Biochemist: The target is the chaperone modulatory protein CbpM, from Rhodospirillales.

Target sequence: MPTFDEIIRVHRIERTQLQTWIEQRWVRPTTTAVGYVFDEVDEARITLIQEMRAEFLVNDDALEVVLSLLDQLYATRQALRRIEQAMEALPESVREQIKAILRQPETNE

Starting minibinder sequence: SNKDRFKFTKRLVEEMEALGSEEPYVVGYLKLAKKNLKKAKKEDEGSLPDYTFIFLGFLAVKTAYLIAFQ

In silico complex, binder last:
């Protein structure tokens, strides 16, 4: 997983700017004994921030709102994945019952 | 310029379409991106391209990328 210095080199981001984004919680790498490590989601987030600032001239207040909404979306999707994984441990008959409940008429016509 | 932003966003949509994802949210956000780009393009010729529609298109296609990247 890339380190702080590798991210600076690969993404062509200034050191002080990356540090500021981490302090603002706009990028949240994992803290290890040897420093920050960045995963693929962290790198995609850095790219998104750079694009919004450079291409669309989005100010920091608007950026914060956009990033907050994306955080909520990502957290919701991760929760759904954990539910799906838990369902795989269930008997097929139980999974089919849950699917049938989710298709009840209040959900559709 | 908004002309450059439109071209940039349109290129992202084309790249995303080329990935051929079948994930429903990816397909949905890609459709939303194209809808907003169409609205930006429908402005009168010689009138301003609408920055808001271009930016919404950009956000939609980037959301599709982030979902597909997962």

Structural biologist: All the structures and changes in binding here are predictions, not measurements.

Biochemist: In the first trial, does the Y51G variant bind less or more avidly than the starting design?

Structural biologist: Less avidly, by prediction. Y51, on the binder's third helix, rests against target F56 and hydrogen-bonds to its backbone. Glycine has no side chain to do either, and the variant finds no reliable binding position. The start remains the running best.

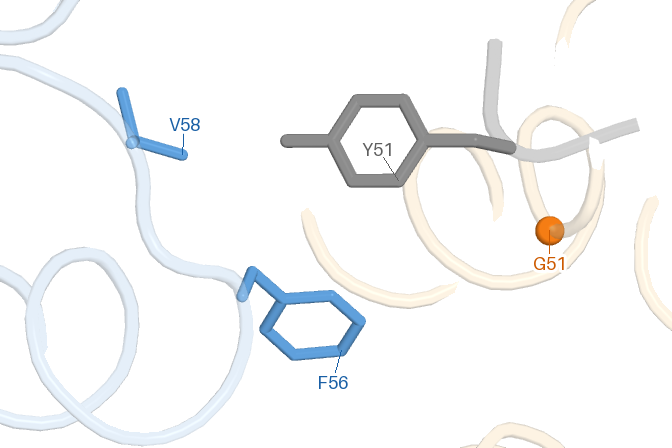
Y51G beside target F56 and V58, with the old side chain gray, the new residue orange and target residues blue. Only one of the repeated predictions is pictured each time, with dashes for its possible hydrogen bonds; a bond that most other predictions lack is treated as absent in the text.

Biochemist: True or false: L59A makes the binder weaker.

Structural biologist: True, it is predicted to be weaker. Binder L59, also on helix 3, only grazes target M52 and V66, yet with alanine the complex becomes uncertain. Leucine may fill space that a methyl group leaves empty.

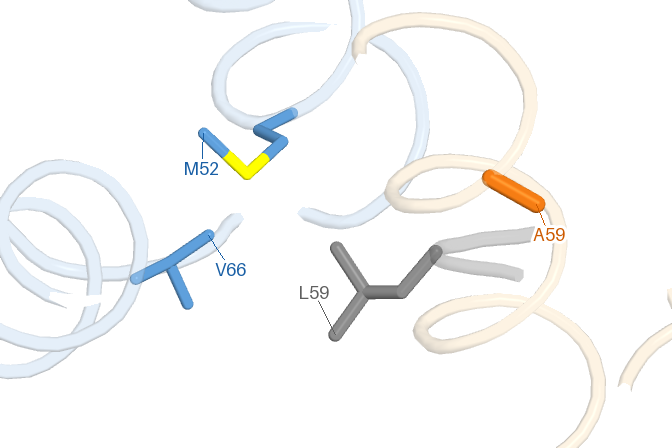
L59A overlaid on the earlier pose, with target M52 and V66.

Biochemist: Say whether K62Y hurts or helps binding.

Structural biologist: It hurts predicted binding. Binder K62 lies against target L48 and forms a salt bridge with target E51, while the tyrosine variant has no convincing placement. Lysine probably suits this spot because it offers both a hydrocarbon stem and a positive tip.

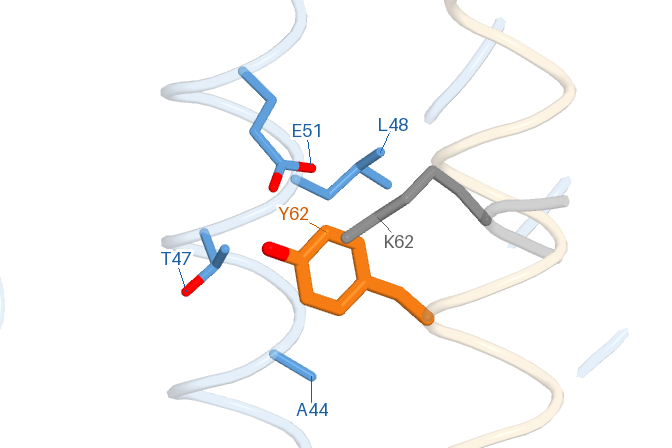
K62Y overlaid on the earlier pose, with target A44, T47, L48 and E51.

Biochemist: Up, down, or flat: binding after F8L?

Structural biologist: Down, as computed. From the binder's first helix, F8 touches target E51, E55 and F56. With leucine, no dependable arrangement emerges, suggesting that hydrophobic character alone is not enough at this partly acidic patch.

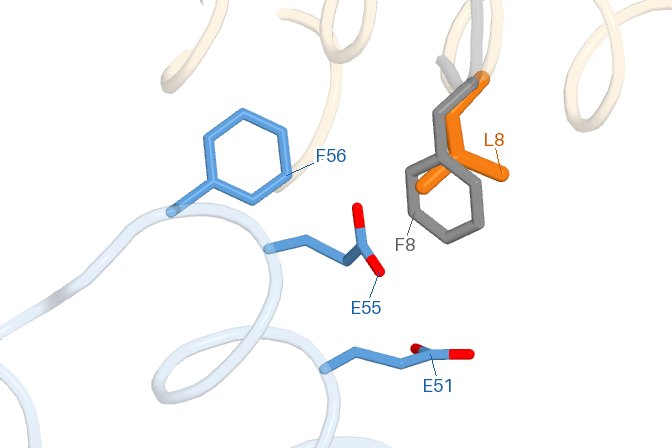
F8L overlaid on the earlier pose, with target E51, E55 and F56.

Biochemist: Does T9L make the association less stable?

Structural biologist: Yes, the modelled association is less stable. Binder T9, on helix 1, just brushes target F56, and the leucine variant cannot be placed with confidence. So slight a contact does not explain the loss.

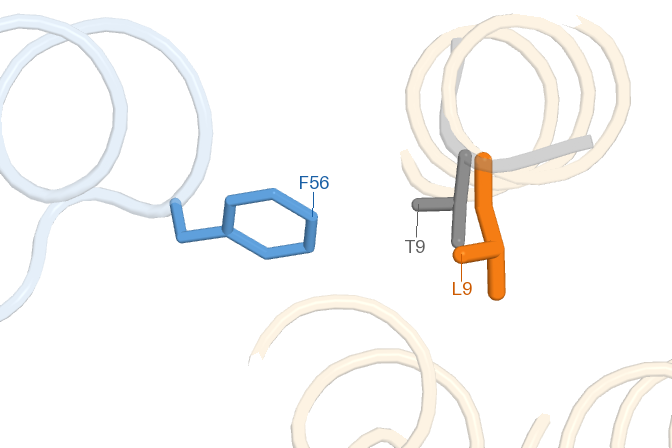
T9L overlaid on the earlier pose, with target F56.

Biochemist: Is F8K likely to be harmful to binding?

Structural biologist: No, it is predicted to be about neutral. Lysine still touches target E51 and E55 and adds salt bridges to both, but gives up target F56. Elsewhere, binder T63 gains target L70, and binder F58 loses target M52. Charge pairing may compensate for the missing ring, as leucine could not. The substitution is not carried forward.

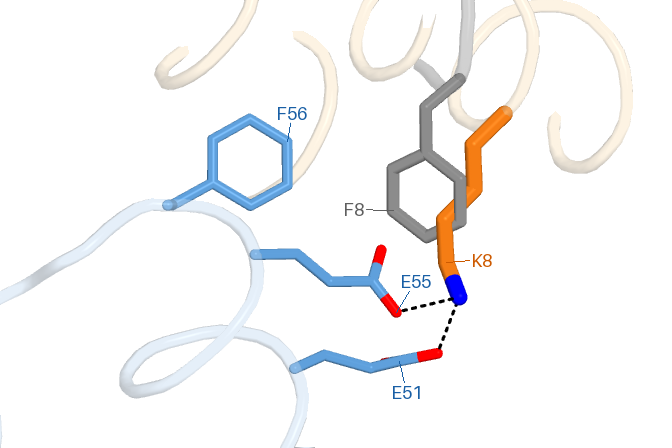
F8K with target E51, E55 and F56.

Biochemist: Does the L59F variant bind less or more avidly than the running best?

Structural biologist: Less avidly, the prediction says. Leucine's light touch on target M52 and V66 gives way to a poorly defined complex. Since alanine also fares worse, this binder position seems to need something close to leucine's size and shape.

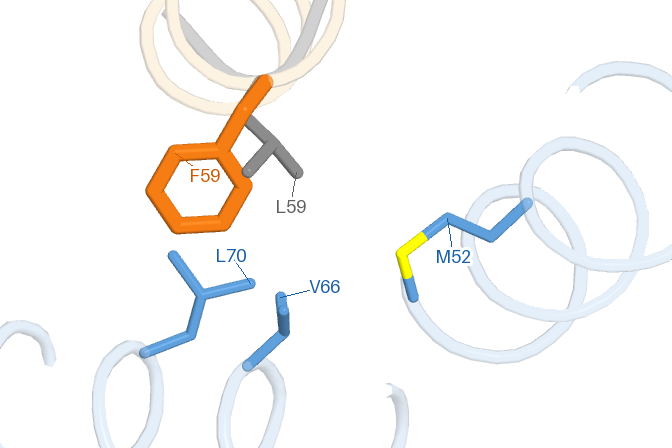
L59F overlaid on the earlier pose, with target M52, V66 and L70.

Biochemist: True or false: R5A weakens binding.

Structural biologist: True, computed binding weakens. R5, on the binder's first helix, hydrogen-bonds to the backbone of target E55 and leans on target F56. Alanine lacks the reach and the side-chain donor, which may be why the variant has no clear docking position.

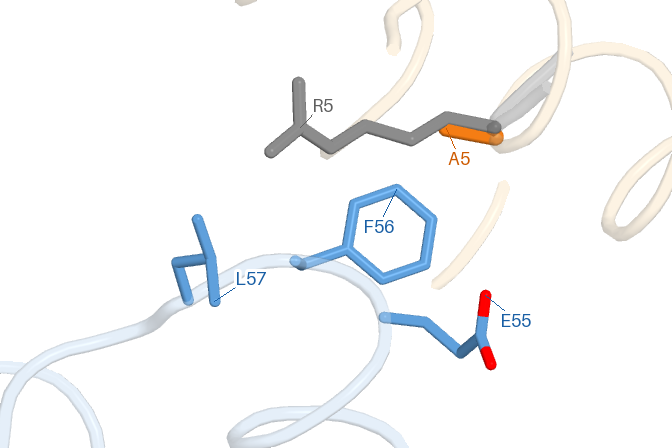
R5A overlaid on the earlier pose, with target E55, F56 and L57.

Biochemist: Does F58V hurt or help?

Structural biologist: It is expected to hurt. Binder F58 sits in the middle of helix 3, its ring among target L48, E51, M52 and F56. With valine the binding position is unresolved. A short, branched side chain probably cannot span that surface, and valine is also less comfortable in a helix.

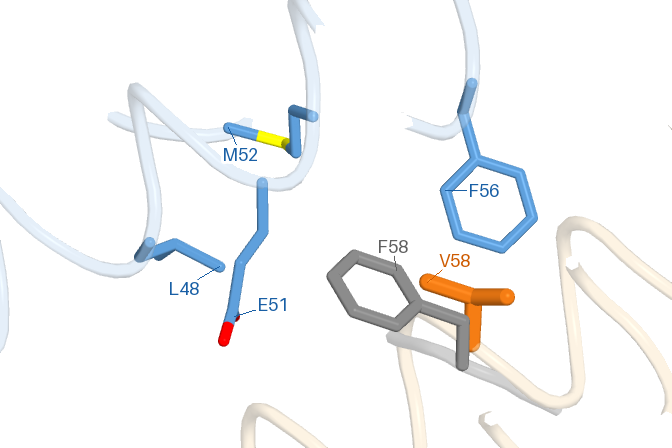
F58V overlaid on the earlier pose, with target L48, E51, M52 and F56.

Biochemist: Is binding up, down, or flat after R5K?

Structural biologist: Down, in the prediction. Lysine keeps the charge, but no trustworthy complex replaces the one in which arginine meets target E55 and F56. Taken with R5A, this suggests that arginine's flat, hydrogen-bonding guanidinium group matters beyond its charge.

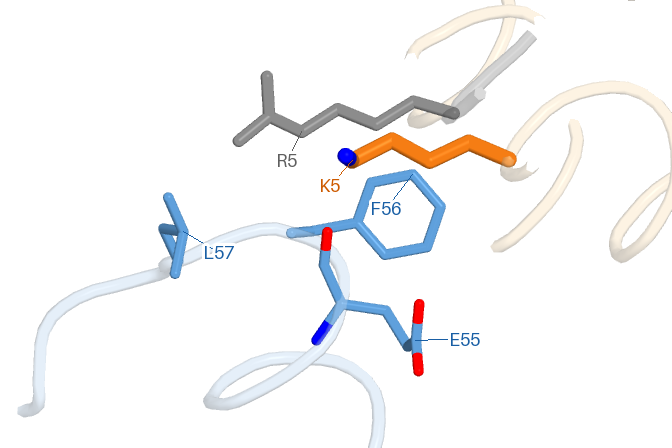
R5K with target E55, F56 and L57.

Biochemist: Does F58L make the complex less stable?

Structural biologist: Yes, its predicted stability falls. Leucine suits a helix better than valine does, yet this variant also lacks a well-defined placement. The likelier shared problem is losing the broad ring that covers target L48, E51, M52 and F56.

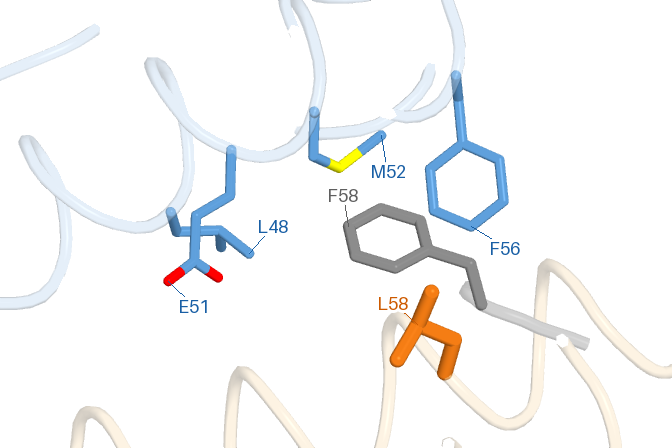
F58L with target L48, E51, M52 and F56.

Biochemist: Is F55Y likely to harm binding?

Structural biologist: Yes, harm is predicted. Binder F55, on helix 3, nestles against target M52, F56 and V58, and with tyrosine the fit becomes doubtful. The added hydroxyl may crowd this nonpolar patch or be buried without a partner. The starting design is still the running best.

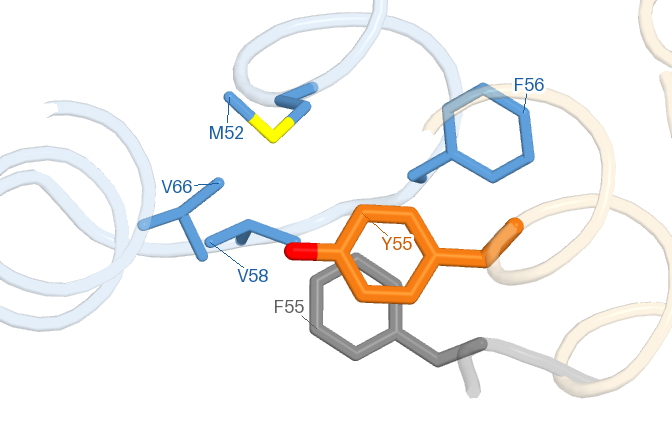
F55Y with target M52, F56, V58 and V66.

Biochemist: Would the F69L variant bind less or more avidly?

Structural biologist: Far more avidly, as modelled. At the end of the binder's third helix, F69 touches target E40. Leucine keeps that contact and adds target V41, while binder Q70 stops resting on target R81. The smaller side chain may settle better against the target helix, though these modest changes hardly explain so large a gain. F69L becomes the running best.

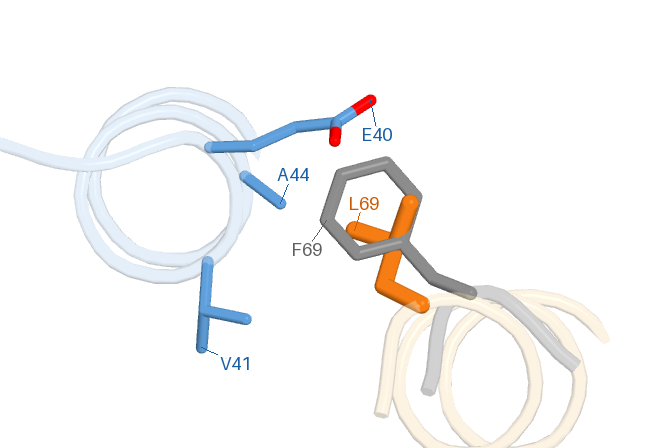
F69L with target E40, V41 and A44.

Biochemist: True or false: adding Y51V gives a weaker binder.

Structural biologist: True, by prediction, so it is dropped. Valine makes no lasting target contact, giving up tyrosine's packing and backbone hydrogen bond at target F56. Binder F58 also loses target M52. Both glycine and valine appear to lack the reach and the hydroxyl that this position uses.

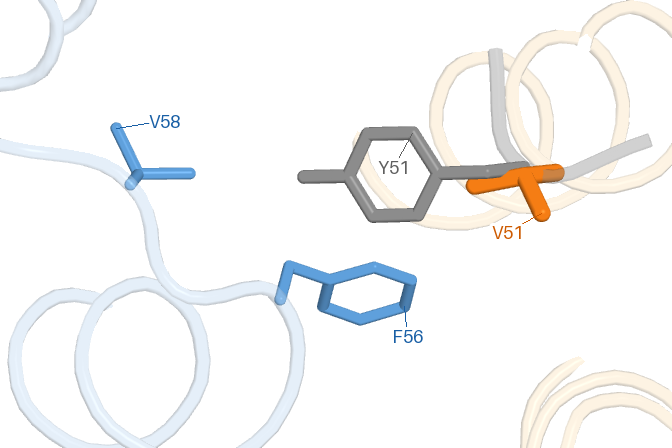
Y51V with target F56 and V58.

Biochemist: Say whether Y25D hurts or helps.

Structural biologist: It helps computed binding. Y25, on the binder's second helix, lies against target R77. Aspartate keeps that contact and adds a salt bridge, a plausible source of the gain. Binder L66 and I67 also pick up target L70 and L73 respectively, and binder Q70 hydrogen-bonds to the backbone of target Y74. The running best is now F69L/Y25D.

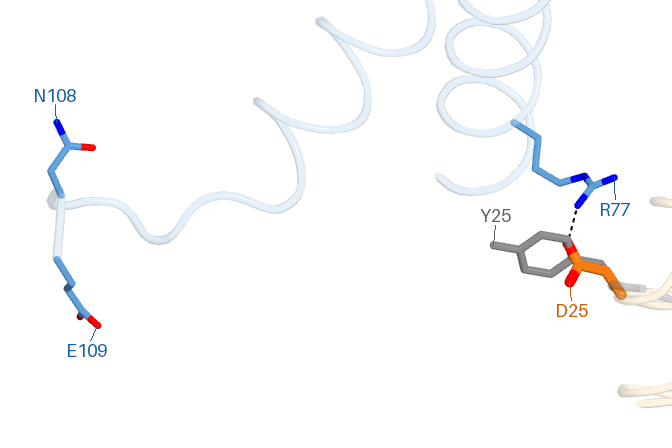
Y25D with target R77, N108 and E109.

Biochemist: Up, down, or flat after L66S?

Structural biologist: Predicted binding is sharply down. Binder L66, on helix 3, presses against target L70 and has a backbone hydrogen bond with target Y74. The serine variant has no credible docking position. Small and polar, serine probably removes a hydrophobic support and may loosen the helix too. Leucine stays.

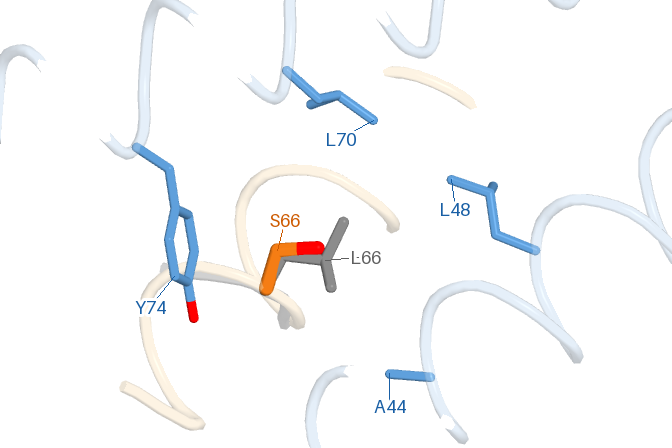
L66S overlaid on the earlier pose, with target A44, L48, L70 and Y74.

Biochemist: Does F58Y make the association less stable?

Structural biologist: No, modelled stability is about the same. Tyrosine keeps the ring's contacts with target L48, E51, M52 and F56 and adds a hydrogen bond to that glutamate. Beside the valine and leucine results, this suggests the ring is what counts; the new bond may only repay the cost of shedding water. The running best keeps phenylalanine.

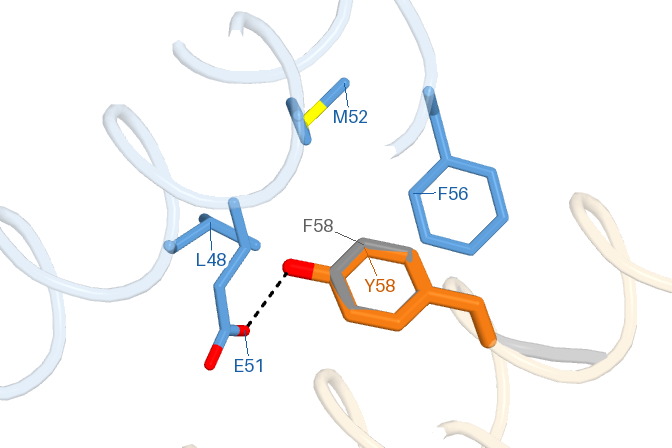
F58Y with target L48, E51, M52 and F56.

Biochemist: Is I67K likely to be harmful?

Structural biologist: Yes, it is predicted to be very harmful. Binder I67, on helix 3, sits against target L73 and R77, whereas lysine holds no consistent contact. The binder shifts, its E23 and D25 lose their salt bridges to target R77, and its T63 leaves target L70. A positive charge is probably unwelcome beside that arginine, especially at the cost of nonpolar packing. Isoleucine is retained.

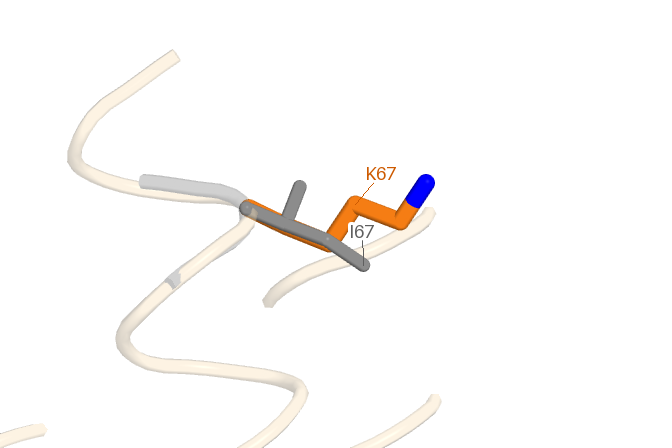
I67K with the old binder overlaid on the new pose and no target residue near enough to draw.

Biochemist: Does the D50A variant bind less or more avidly than the running best?

Structural biologist: More avidly, by prediction, and it is kept. Neither aspartate nor alanine keeps in contact with the target from this helix 3 position. Elsewhere, binder F8 gains target E55, binder T63 and L66 trade target L70 for target Y74 and V41 respectively, and binder E23 loses its salt bridge to target R77. The contacts give no direct explanation, though alanine may steady the helix.

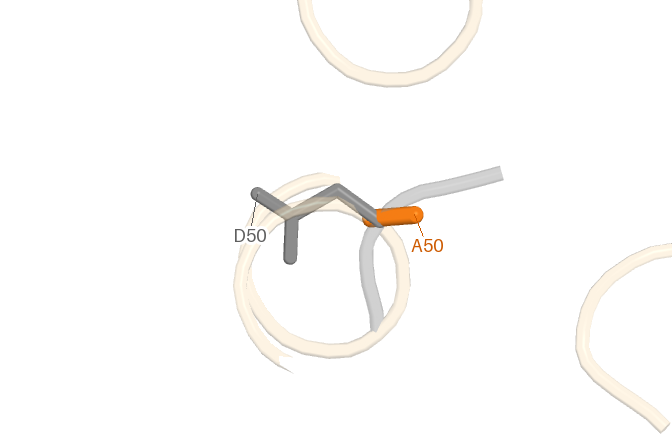
D50A with the old binder overlaid on the new pose and no target residue near enough to draw.

Biochemist: Which design ranks best overall?

Structural biologist: F69L/Y25D/D50A, which is predicted to bind far better than the start and has a confidently modelled interface.

Its sequence: SNKDRFKFTKRLVEEMEALGSEEPDVVGYLKLAKKNLKKAKKEDEGSLPAYTFIFLGFLAVKTAYLIALQ

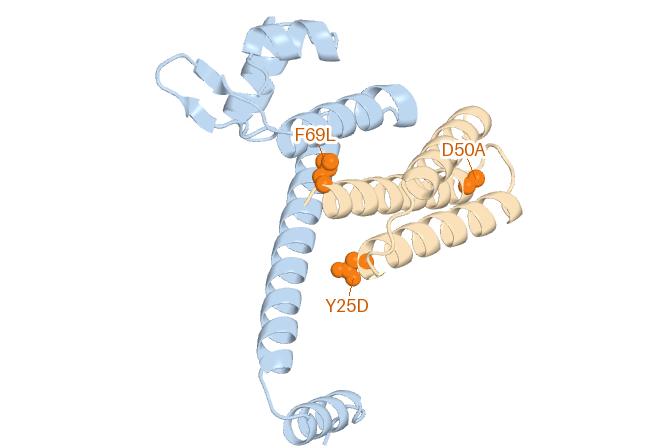
The whole final complex, with the target pale blue, the binder pale orange and the F69L/Y25D/D50A side chains as orange spheres.

Biochemist: What does this target want from a binder?

Structural biologist: The predictions favor an aromatic face on binder helix 3, set against the patch around target M52 and F56: tyrosine at 51 to reach the backbone, phenylalanine at 55, and either ring at 58. From binder helix 1, they favor arginine at 5 and accept phenylalanine or lysine at 8, beside target E51 and E55.

Further along helix 3, they favor lysine at 62 to pair with target E51, and medium-sized aliphatic side chains: leucine at 59, 66 and 69, and isoleucine at 67. They also prefer aspartate at binder position 25, facing target R77, and alanine over aspartate at binder position 50, outside the contact surface.

In the binder, they argue against shortening 51, adding a hydroxyl at 55, removing the ring at 58, resizing 59, or putting leucine at 8 or 9 or tyrosine at 62. Even lysine for arginine at 5 costs predicted binding. The steepest predicted losses come from serine at 66 and lysine at 67, so those positions are best kept hydrophobic.